User: The target is a DUF4288 domain-containing protein from Magnetococcaceae.

Target sequence: MIEYMVKPELQLVIAEFIGDIPFDELLYWHLELAARDDYQAHYFGLADMRRANMLATPQEVAELDALNEEQQIVTGRWAVLVATPREAAMAAHYENLKGSKHPMRYFSTLQAAAEYLEFDLTGYLPEEV

Starting minibinder: SKKKLKKLKDLDKTVDRMIKTLKKNIEELEDEMEDFLENSDDMDDDEYEEEVEEFEEELEEKKERLERLKEYHKEFKKIIEKAEKKVKKQQ

This is the structural model for those sequences.
């Protein structure tokens, strides 16, 4: 399940990913986001994946990356919040291997994600899950 | 706005291409499986059964993905139709 809000006054998207997240749900979320009147591609974003099980295969992730390269749905800075430092390190390694061009980084603490986004996330998401 | 509508229509074309590519990949996998079945008479029974299971699993996964992608595409077209009506009302 993906629950999210767009804050146009902050040029920010805050999204929570909860439970099993198949590729098709992730794809549709990108299409839905792109369709919103109050969203612009350059907005920054937080993807809170601390309670998520991302089911997309490496091939499916590559297809989504290719879609974004072509269509520029997301071009702003995005922080992905994961449960552990090990998950953050592994995800960062994977991003290096893929050569992704979108400015996206992985963090294991809300504070580190907030610093990367240059925005105080206190009150929007819990520090611990 | 007209800019947003154009973006959505371009996205729709890309999703349509993804669907067509997936259909082609399913057809290619079906052909590959058929060729394997026709050319496996001398194969060990355990090896044969394992290969068939791998083909069937991959094929089922791709077909399920295709059906979900078609359903999401259908919903996205409704969003585009809504956006088209909005632009017409502004003219």
């Amino acid at each position: 399940m993906i629950e999210y809000m767009v804050k146009p006054e902050l040029q920010l998207v805050i999204a929570e990913f909860i439970g099993d997240i198949p590729f098709d749900e992730l794809l549709y979320w990108h299409l839905e986001l792109a369709a919103r009147d109050d969203y612009q591609a350059h907005y920054f974003g937080l993807a809170d994946m601390r309670r998520a099980n991302m089911l997309a295969t490496p091939q499916e992730v590559a297809e989504l990356d290719a879609l974004n390269e072509e269509q520029q749905i997301v071009t702003g800075r995005w922080a992905v919040l994961v449960a552990t430092p090990r998950e953050a390190a592994m995800a960062a390694h994977y991003e290096n291997l893929k050569g992704s061009k979108h400015p996206m980084r992985y963090f294991s603490t809300l504070q580190a994600a907030a610093e990367y986004l240059e925005f105080d996330l206190t009150g929007y998401l819990p520090e611990e899950v | 706005s007209k800019k947003k509508l154009k973006k959505l229509k371009d996205l729709d074309k890309t999703v349509d291409r993804m669907i067509k590519t997936l259909k082609k990949n399913i057809e290619e996998l079906e052909d590959e499986m058929e060729d394997f079945l026709e050319n496996s008479d001398d194969m060990d029974d355990d090896e044969y059964e394992e290969e068939v299971e791998e083909f069937e699993e991959e094929l089922e996964e791709k077909k399920e993905r295709l059906e979900r992608l078609k359903e999401y595409h259908k919903e996205f077209k409704k969003i585009i139709e809504k956006a088209e009506k909005k632009v017409k009302k502004q003219q």

Model: All structures and binding changes here are a model's predictions, not measurements.

User: What happens with binder Lys4 to Arg and Leu8 to Arg, in the first helix?

Model: Predicted affinity decreases sharply. Originally, Lys4 hydrogen-bonds to the backbone of target Ala34 and Arg36, and Leu8 rests on target Ala35. The mutant has no reliable placement. A charged group may suit that small nonpolar surface poorly, but either mutation could be responsible.

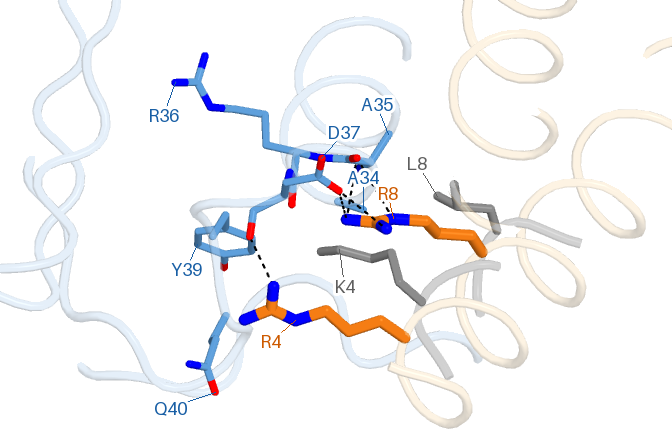
Lys4 to Arg and Leu8 to Arg near target Ala34, Ala35 and Arg36, with old side chains gray, new ones orange and target residues blue. Here and below, any dashes link polar atoms that lie close in one sampled model; the text goes by what most predictions agree on, which may be fewer bonds.

User: And Tyr72 to Arg with Phe76 to Tyr, in the second helix?

Model: This mutant is predicted to bind more weakly, and its position is uncertain. Tyr72 lies against target Asp24, Glu25 and Tyr28, and Phe76 against target Leu31. Adding a hydroxyl beside that leucine may be costly, though neither mutation is isolated.

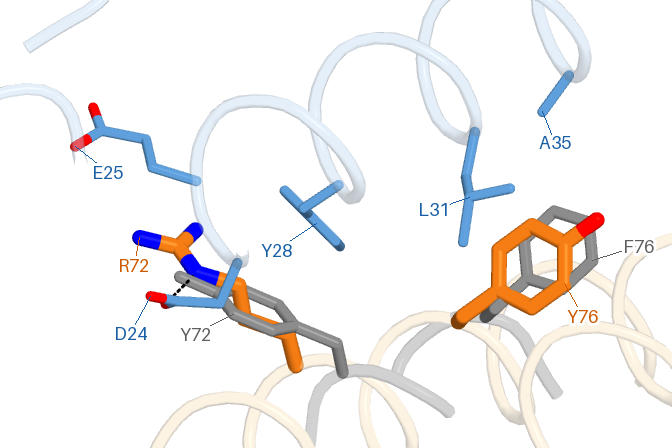
Tyr72 to Arg and Phe76 to Tyr near target Asp24, Tyr28 and Leu31.

User: What about Leu8 to Phe alone?

Model: Predicted affinity drops steeply, and no dependable arrangement emerges. Both side chains are hydrophobic, so shape probably matters: a rigid ring may not fit where leucine meets target Ala35.

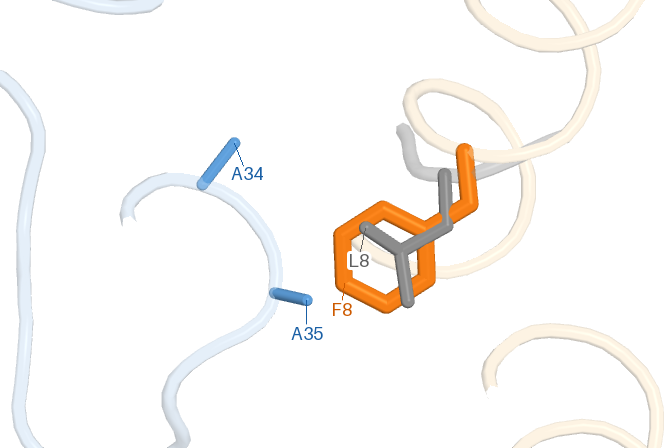
Leu8 to Phe beside target Ala34 and Ala35.

User: How does Asp10 to His with Arg65 to Ser fare?

Model: Predicted affinity is about the same, so the starting design remains the incumbent. Asp10 bonds through its backbone to target Gln71, while histidine hydrogen-bonds to target Glu70 and Gln71. On the second helix, serine gives up Arg65's packing on target Phe23 and Glu60 and its salt bridge to target Glu63. New packing by binder Met18 may compensate.

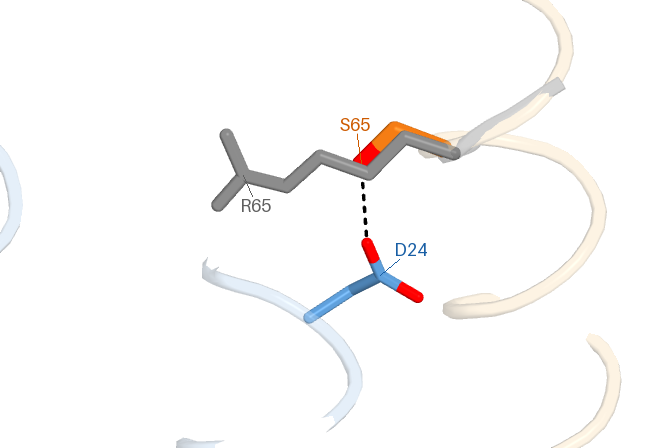
Arg65 to Ser near target Asp24, with the old binder laid onto the new pose.

User: What about Lys4 to Gly with Phe76 to Tyr?

Model: Much weaker binding is predicted, with no clear placement. Glycine cannot reach the target backbone as lysine does, and it tends to destabilize helices. The tyrosine beside target Leu31 may also contribute.

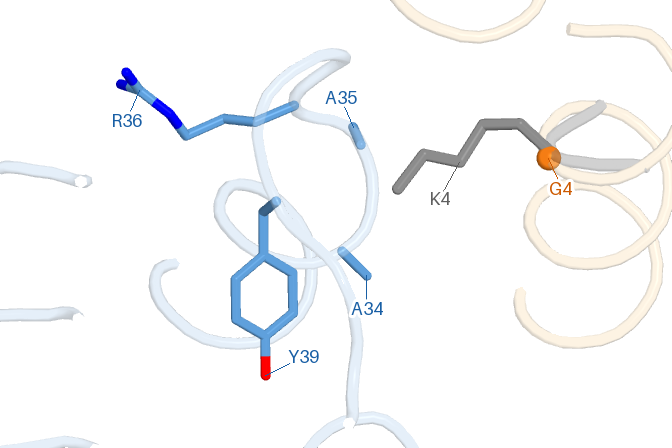
Lys4 to Gly near target Ala34 and Arg36, with the mutant laid onto the earlier pose.

User: And Arg17 to Tyr with Met18 to His, in the first helix?

Model: Predicted affinity hardly moves, and the incumbent stays. Tyrosine loses Arg17's salt bridge to target Glu70, while histidine packs against target Phe23 and Leu27, which methionine only grazes. These effects may cancel.

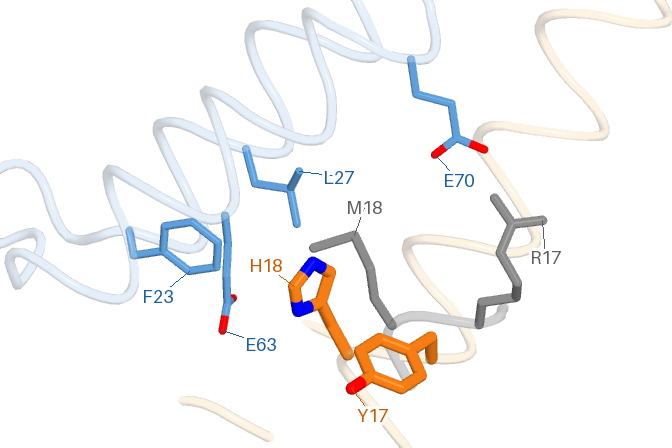
Arg17 to Tyr and Met18 to His near target Phe23, Leu27, Glu63 and Glu70.

User: What do Arg65 to Tyr, Tyr72 to Trp and Ile79 to Phe do together?

Model: Predicted affinity decreases greatly, and the binder cannot be placed with confidence. Arg65's charge pairing with target Glu63 becomes impossible, and larger rings arrive at position 72 and at position 79, which skims target Tyr28 and Ala35. Crowding along the second helix is plausible.

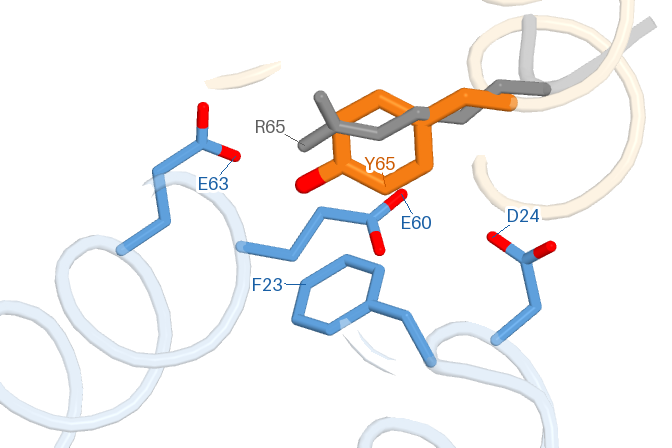
Arg65 to Tyr near target Phe23, Glu60 and Glu63, with the mutant laid onto the earlier pose.

User: What about Leu69 to Arg, on that same helix?

Model: Predicted affinity increases, making this mutant the incumbent. Leucine only brushes target Asp24 and Leu27. Arginine packs against target Asp24 and Tyr28 and forms a salt bridge with the aspartate, while binder His73 gains a hydrogen bond to that tyrosine. Longer reach and a complementary charge probably help.

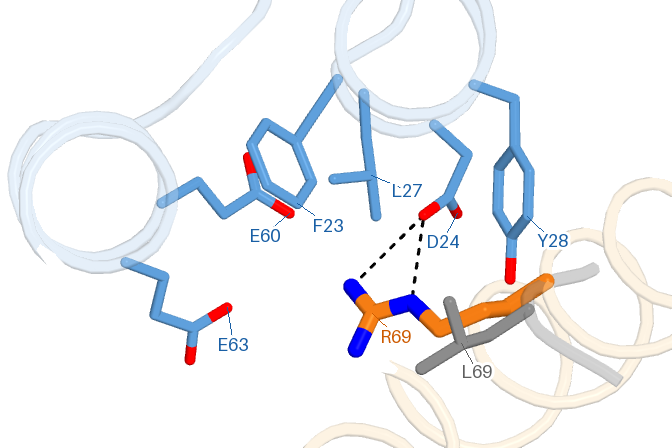
Leu69 to Arg near target Asp24, Leu27 and Tyr28.

User: And Lys7 to Asn with Tyr72 to Trp?

Model: The mutant is predicted to bind far more weakly. In the first helix, asparagine seems too short to keep Lys7's hydrogen bonds to target Gln71. Tryptophan keeps contact with target Tyr28 but loses target Asp24 and Glu25. Binder Arg69 and His73 also lose touch with that tyrosine, perhaps displaced by the larger ring.

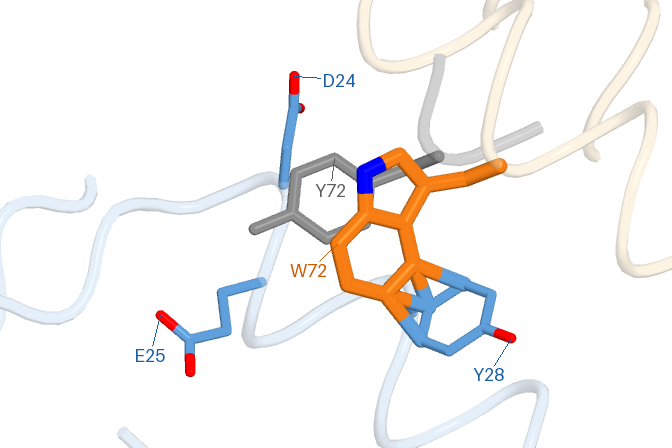
Tyr72 to Trp near target Asp24, Glu25 and Tyr28.

User: How about Leu22 to Lys with Arg65 to Val?

Model: Tighter binding is predicted, and both mutations join the incumbent. In the first helix, Leu22 has no stable target contact, and lysine just reaches target Glu63. Valine surrenders Arg65's salt bridge, by now with target Glu60, and grazes target Asp24. These contacts do not explain the gain.

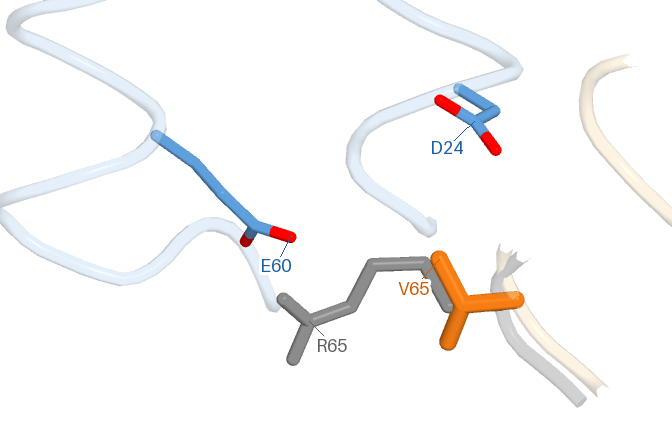
Arg65 to Val near target Asp24 and Glu60.

User: What happens with Leu11 to Ile and Arg69 to Met?

Model: Predicted affinity rises, so this becomes the incumbent. In the first helix, isoleucine keeps leucine's packing on target Gln71 and Ile73 but loses target Leu31. Methionine trades arginine's salt bridges to target Asp24 and Glu63 for packing on target Phe23 and Leu27. Covering those hydrophobic residues may be worth more than the charge pairs, though isoleucine could share the credit.

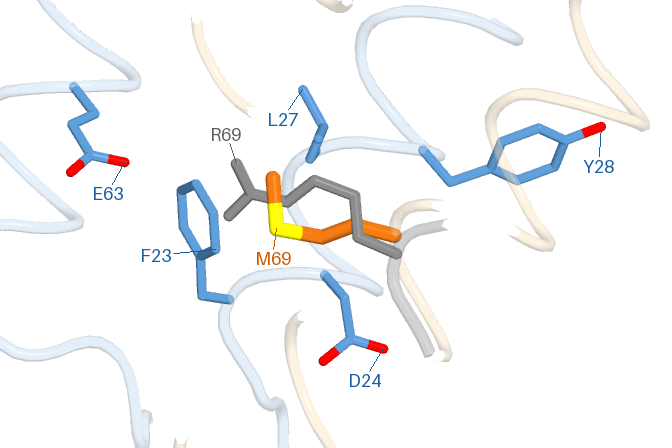
Arg69 to Met near target Phe23, Asp24, Leu27 and Glu63.

User: And Leu8 to Met with Tyr72 to Gln?

Model: Predicted affinity is essentially unchanged, so neither is kept. Flexible methionine holds on to target Ala35 but loses Leu8's contact with target Ala34. Glutamine packs on target Asp24 and Tyr28 as tyrosine does, and hydrogen-bonds to the aspartate, suggesting that position 72 needs no ring.

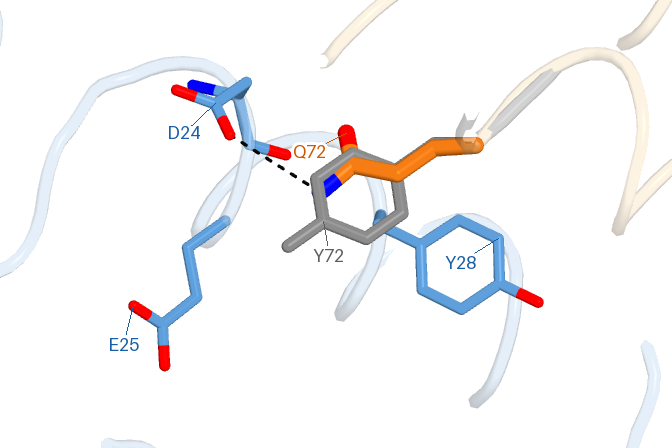
Tyr72 to Gln near target Asp24, Glu25 and Tyr28.

User: What about Lys4 to Tyr, Leu8 to Ile and Ile11 to Met?

Model: Predicted affinity falls sharply, leaving no trustworthy pose. Tyrosine lacks the amine that bonds to the target backbone, isoleucine branches differently against target Ala34 and Ala35, and methionine alters the side chain facing target Gln71 and Ile73. Their effects cannot be separated.

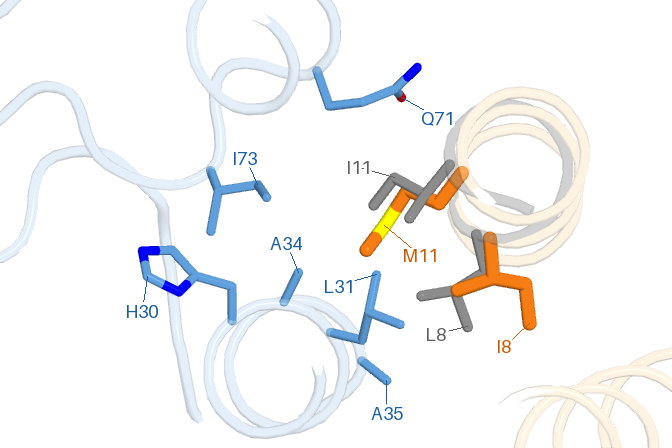
Leu8 to Ile and Ile11 to Met near target Ala34, Ala35, Gln71 and Ile73.

User: And Lys4 to Met with Met69 to Phe?

Model: This pair is predicted to bind much more weakly. Phe69 retains the packing on target Phe23 and Leu27 and adds target Asp24. Met4, however, loses the hydrogen bonds to the backbone of target Ala34 and Arg36. Every mutant lacking Lys4 fares badly, which implicates its amine, although it is never changed alone.

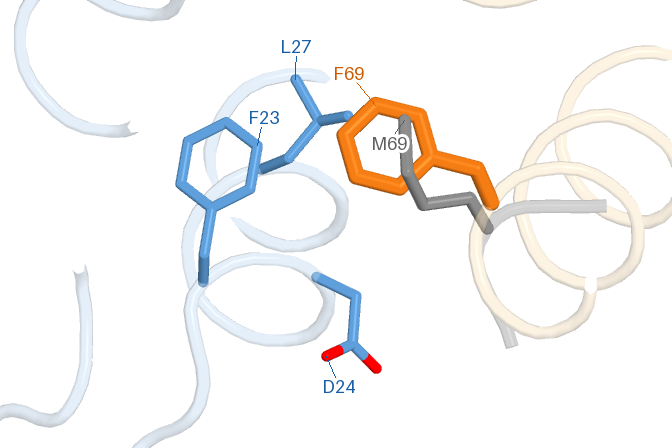
Met69 to Phe near target Phe23, Asp24 and Leu27.

User: What does Asp10 to Ser do?

Model: Predicted affinity holds steady, and the incumbent keeps aspartate. Serine preserves the backbone hydrogen bond to target Gln71 and adds another bond to it. A contact made through the binder's backbone may explain why this position tolerates different side chains.

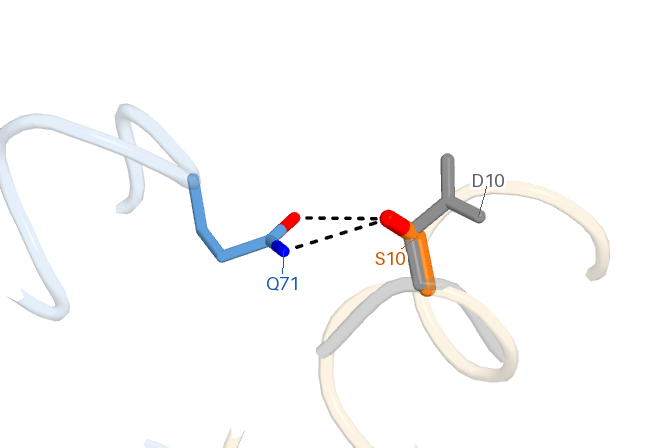
Asp10 to Ser beside target Gln71.

User: How about Lys22 to Asn?

Model: Predicted affinity decreases. In the current incumbent, Lys22 packs on target Phe23 and forms salt bridges with target Glu60 and Glu63. Asparagine manages only a hydrogen bond to the latter, so this acidic patch appears to favor a long, positive side chain.

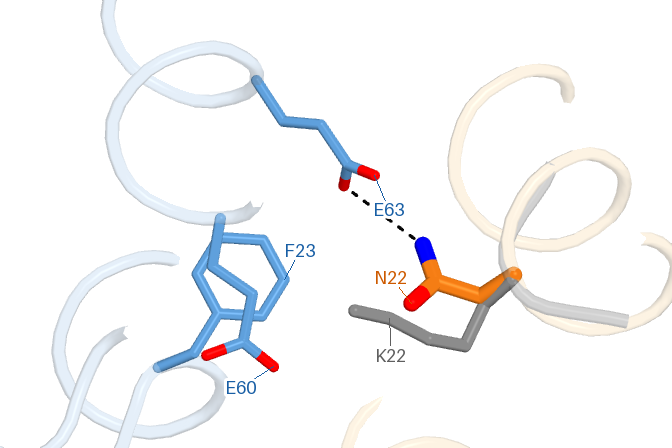
Lys22 to Asn near target Phe23, Glu60 and Glu63.

User: And Glu75 to Asn with Lys86 to Ile, in the second helix?

Model: Weaker binding is predicted. Asparagine still packs on target Tyr28, but isoleucine loses Lys86's salt bridge to target Asp37. That loss could matter, as could asparagine's poorer fit to a helix, so the cause stays uncertain.

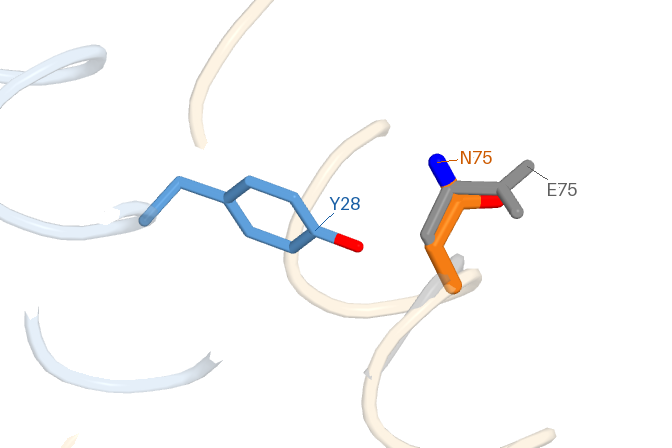
Glu75 to Asn beside target Tyr28.

User: What about Arg17 to Lys?

Model: There is no appreciable change in predicted affinity, and the incumbent stands. Lysine keeps the charge but loses the salt bridge to target Glu70. As with tyrosine here, that pairing seems dispensable.

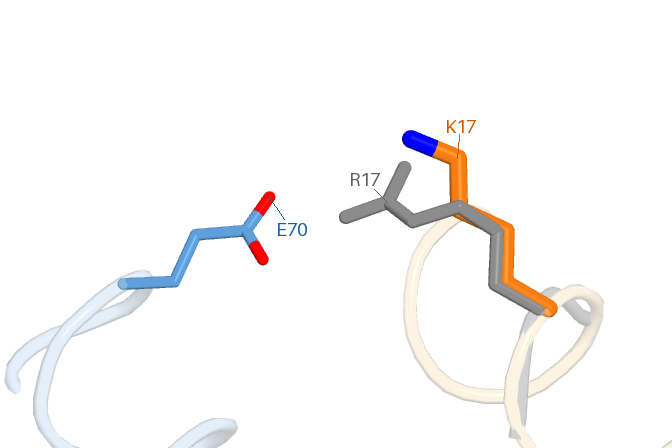
Arg17 to Lys near target Glu70.

User: And Lys62 to Gln, Tyr72 to Glu and Lys86 to Arg?

Model: Predicted affinity increases, and the incumbent takes all these second-helix mutations. Gln62 lightly touches target Thr57 and Glu60, where lysine has no lasting contact. Glu72 keeps the packing on target Asp24 and Tyr28, despite sharing the aspartate's charge. Arg86 loses the salt bridge to target Asp37, so that bridge is apparently not essential. The contacts leave this gain unexplained.

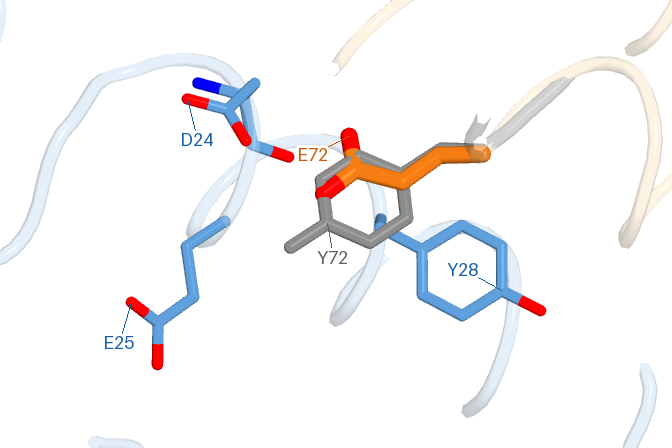
Tyr72 to Glu near target Asp24, Glu25 and Tyr28.

User: Which design is best overall, and what does this target want?

Model: That last mutant is best, with a confidently modelled interface and far tighter predicted binding than the start. It carries Ile11, Lys22, Gln62, Val65, Met69, Glu72 and Arg86.

Final sequence: SKKKLKKLKDIDKTVDRMIKTKKKNIEELEDEMEDFLENSDDMDDDEYEEEVEEFEEELEEQKEVLERMKEEHKEFKKIIEKAEKRVKKQQ

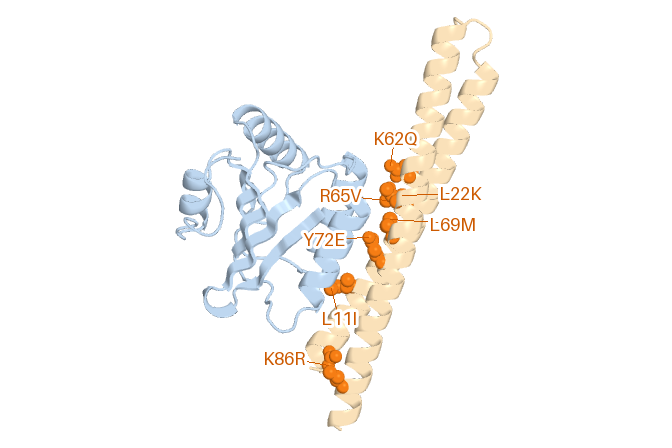
The final complex, with the target pale blue, the binder pale orange and side chains that differ from the start as orange spheres.

On the binder's first helix, the predictions favor Lys4 and Lys7 bonding to the target's backbone, leucine or flexible methionine at position 8 against target Ala35, and an aliphatic residue at 11 against target Gln71 and Ile73. They also favor positive Lys22 near target Glu60. Positions 10 and 17 are forgiving.

On the second helix, they favor nonpolar Val65 and Met69 over target Phe23, with Phe76 retained against target Leu31. Position 72 accepts glutamine or glutamate against target Asp24 and Tyr28.

They argue most directly against phenylalanine at 8 and asparagine at 22. Replacing Lys4, or placing tryptophan at 72 or tyrosine at 76, also looks unfavorable, though that evidence comes only from combined mutations.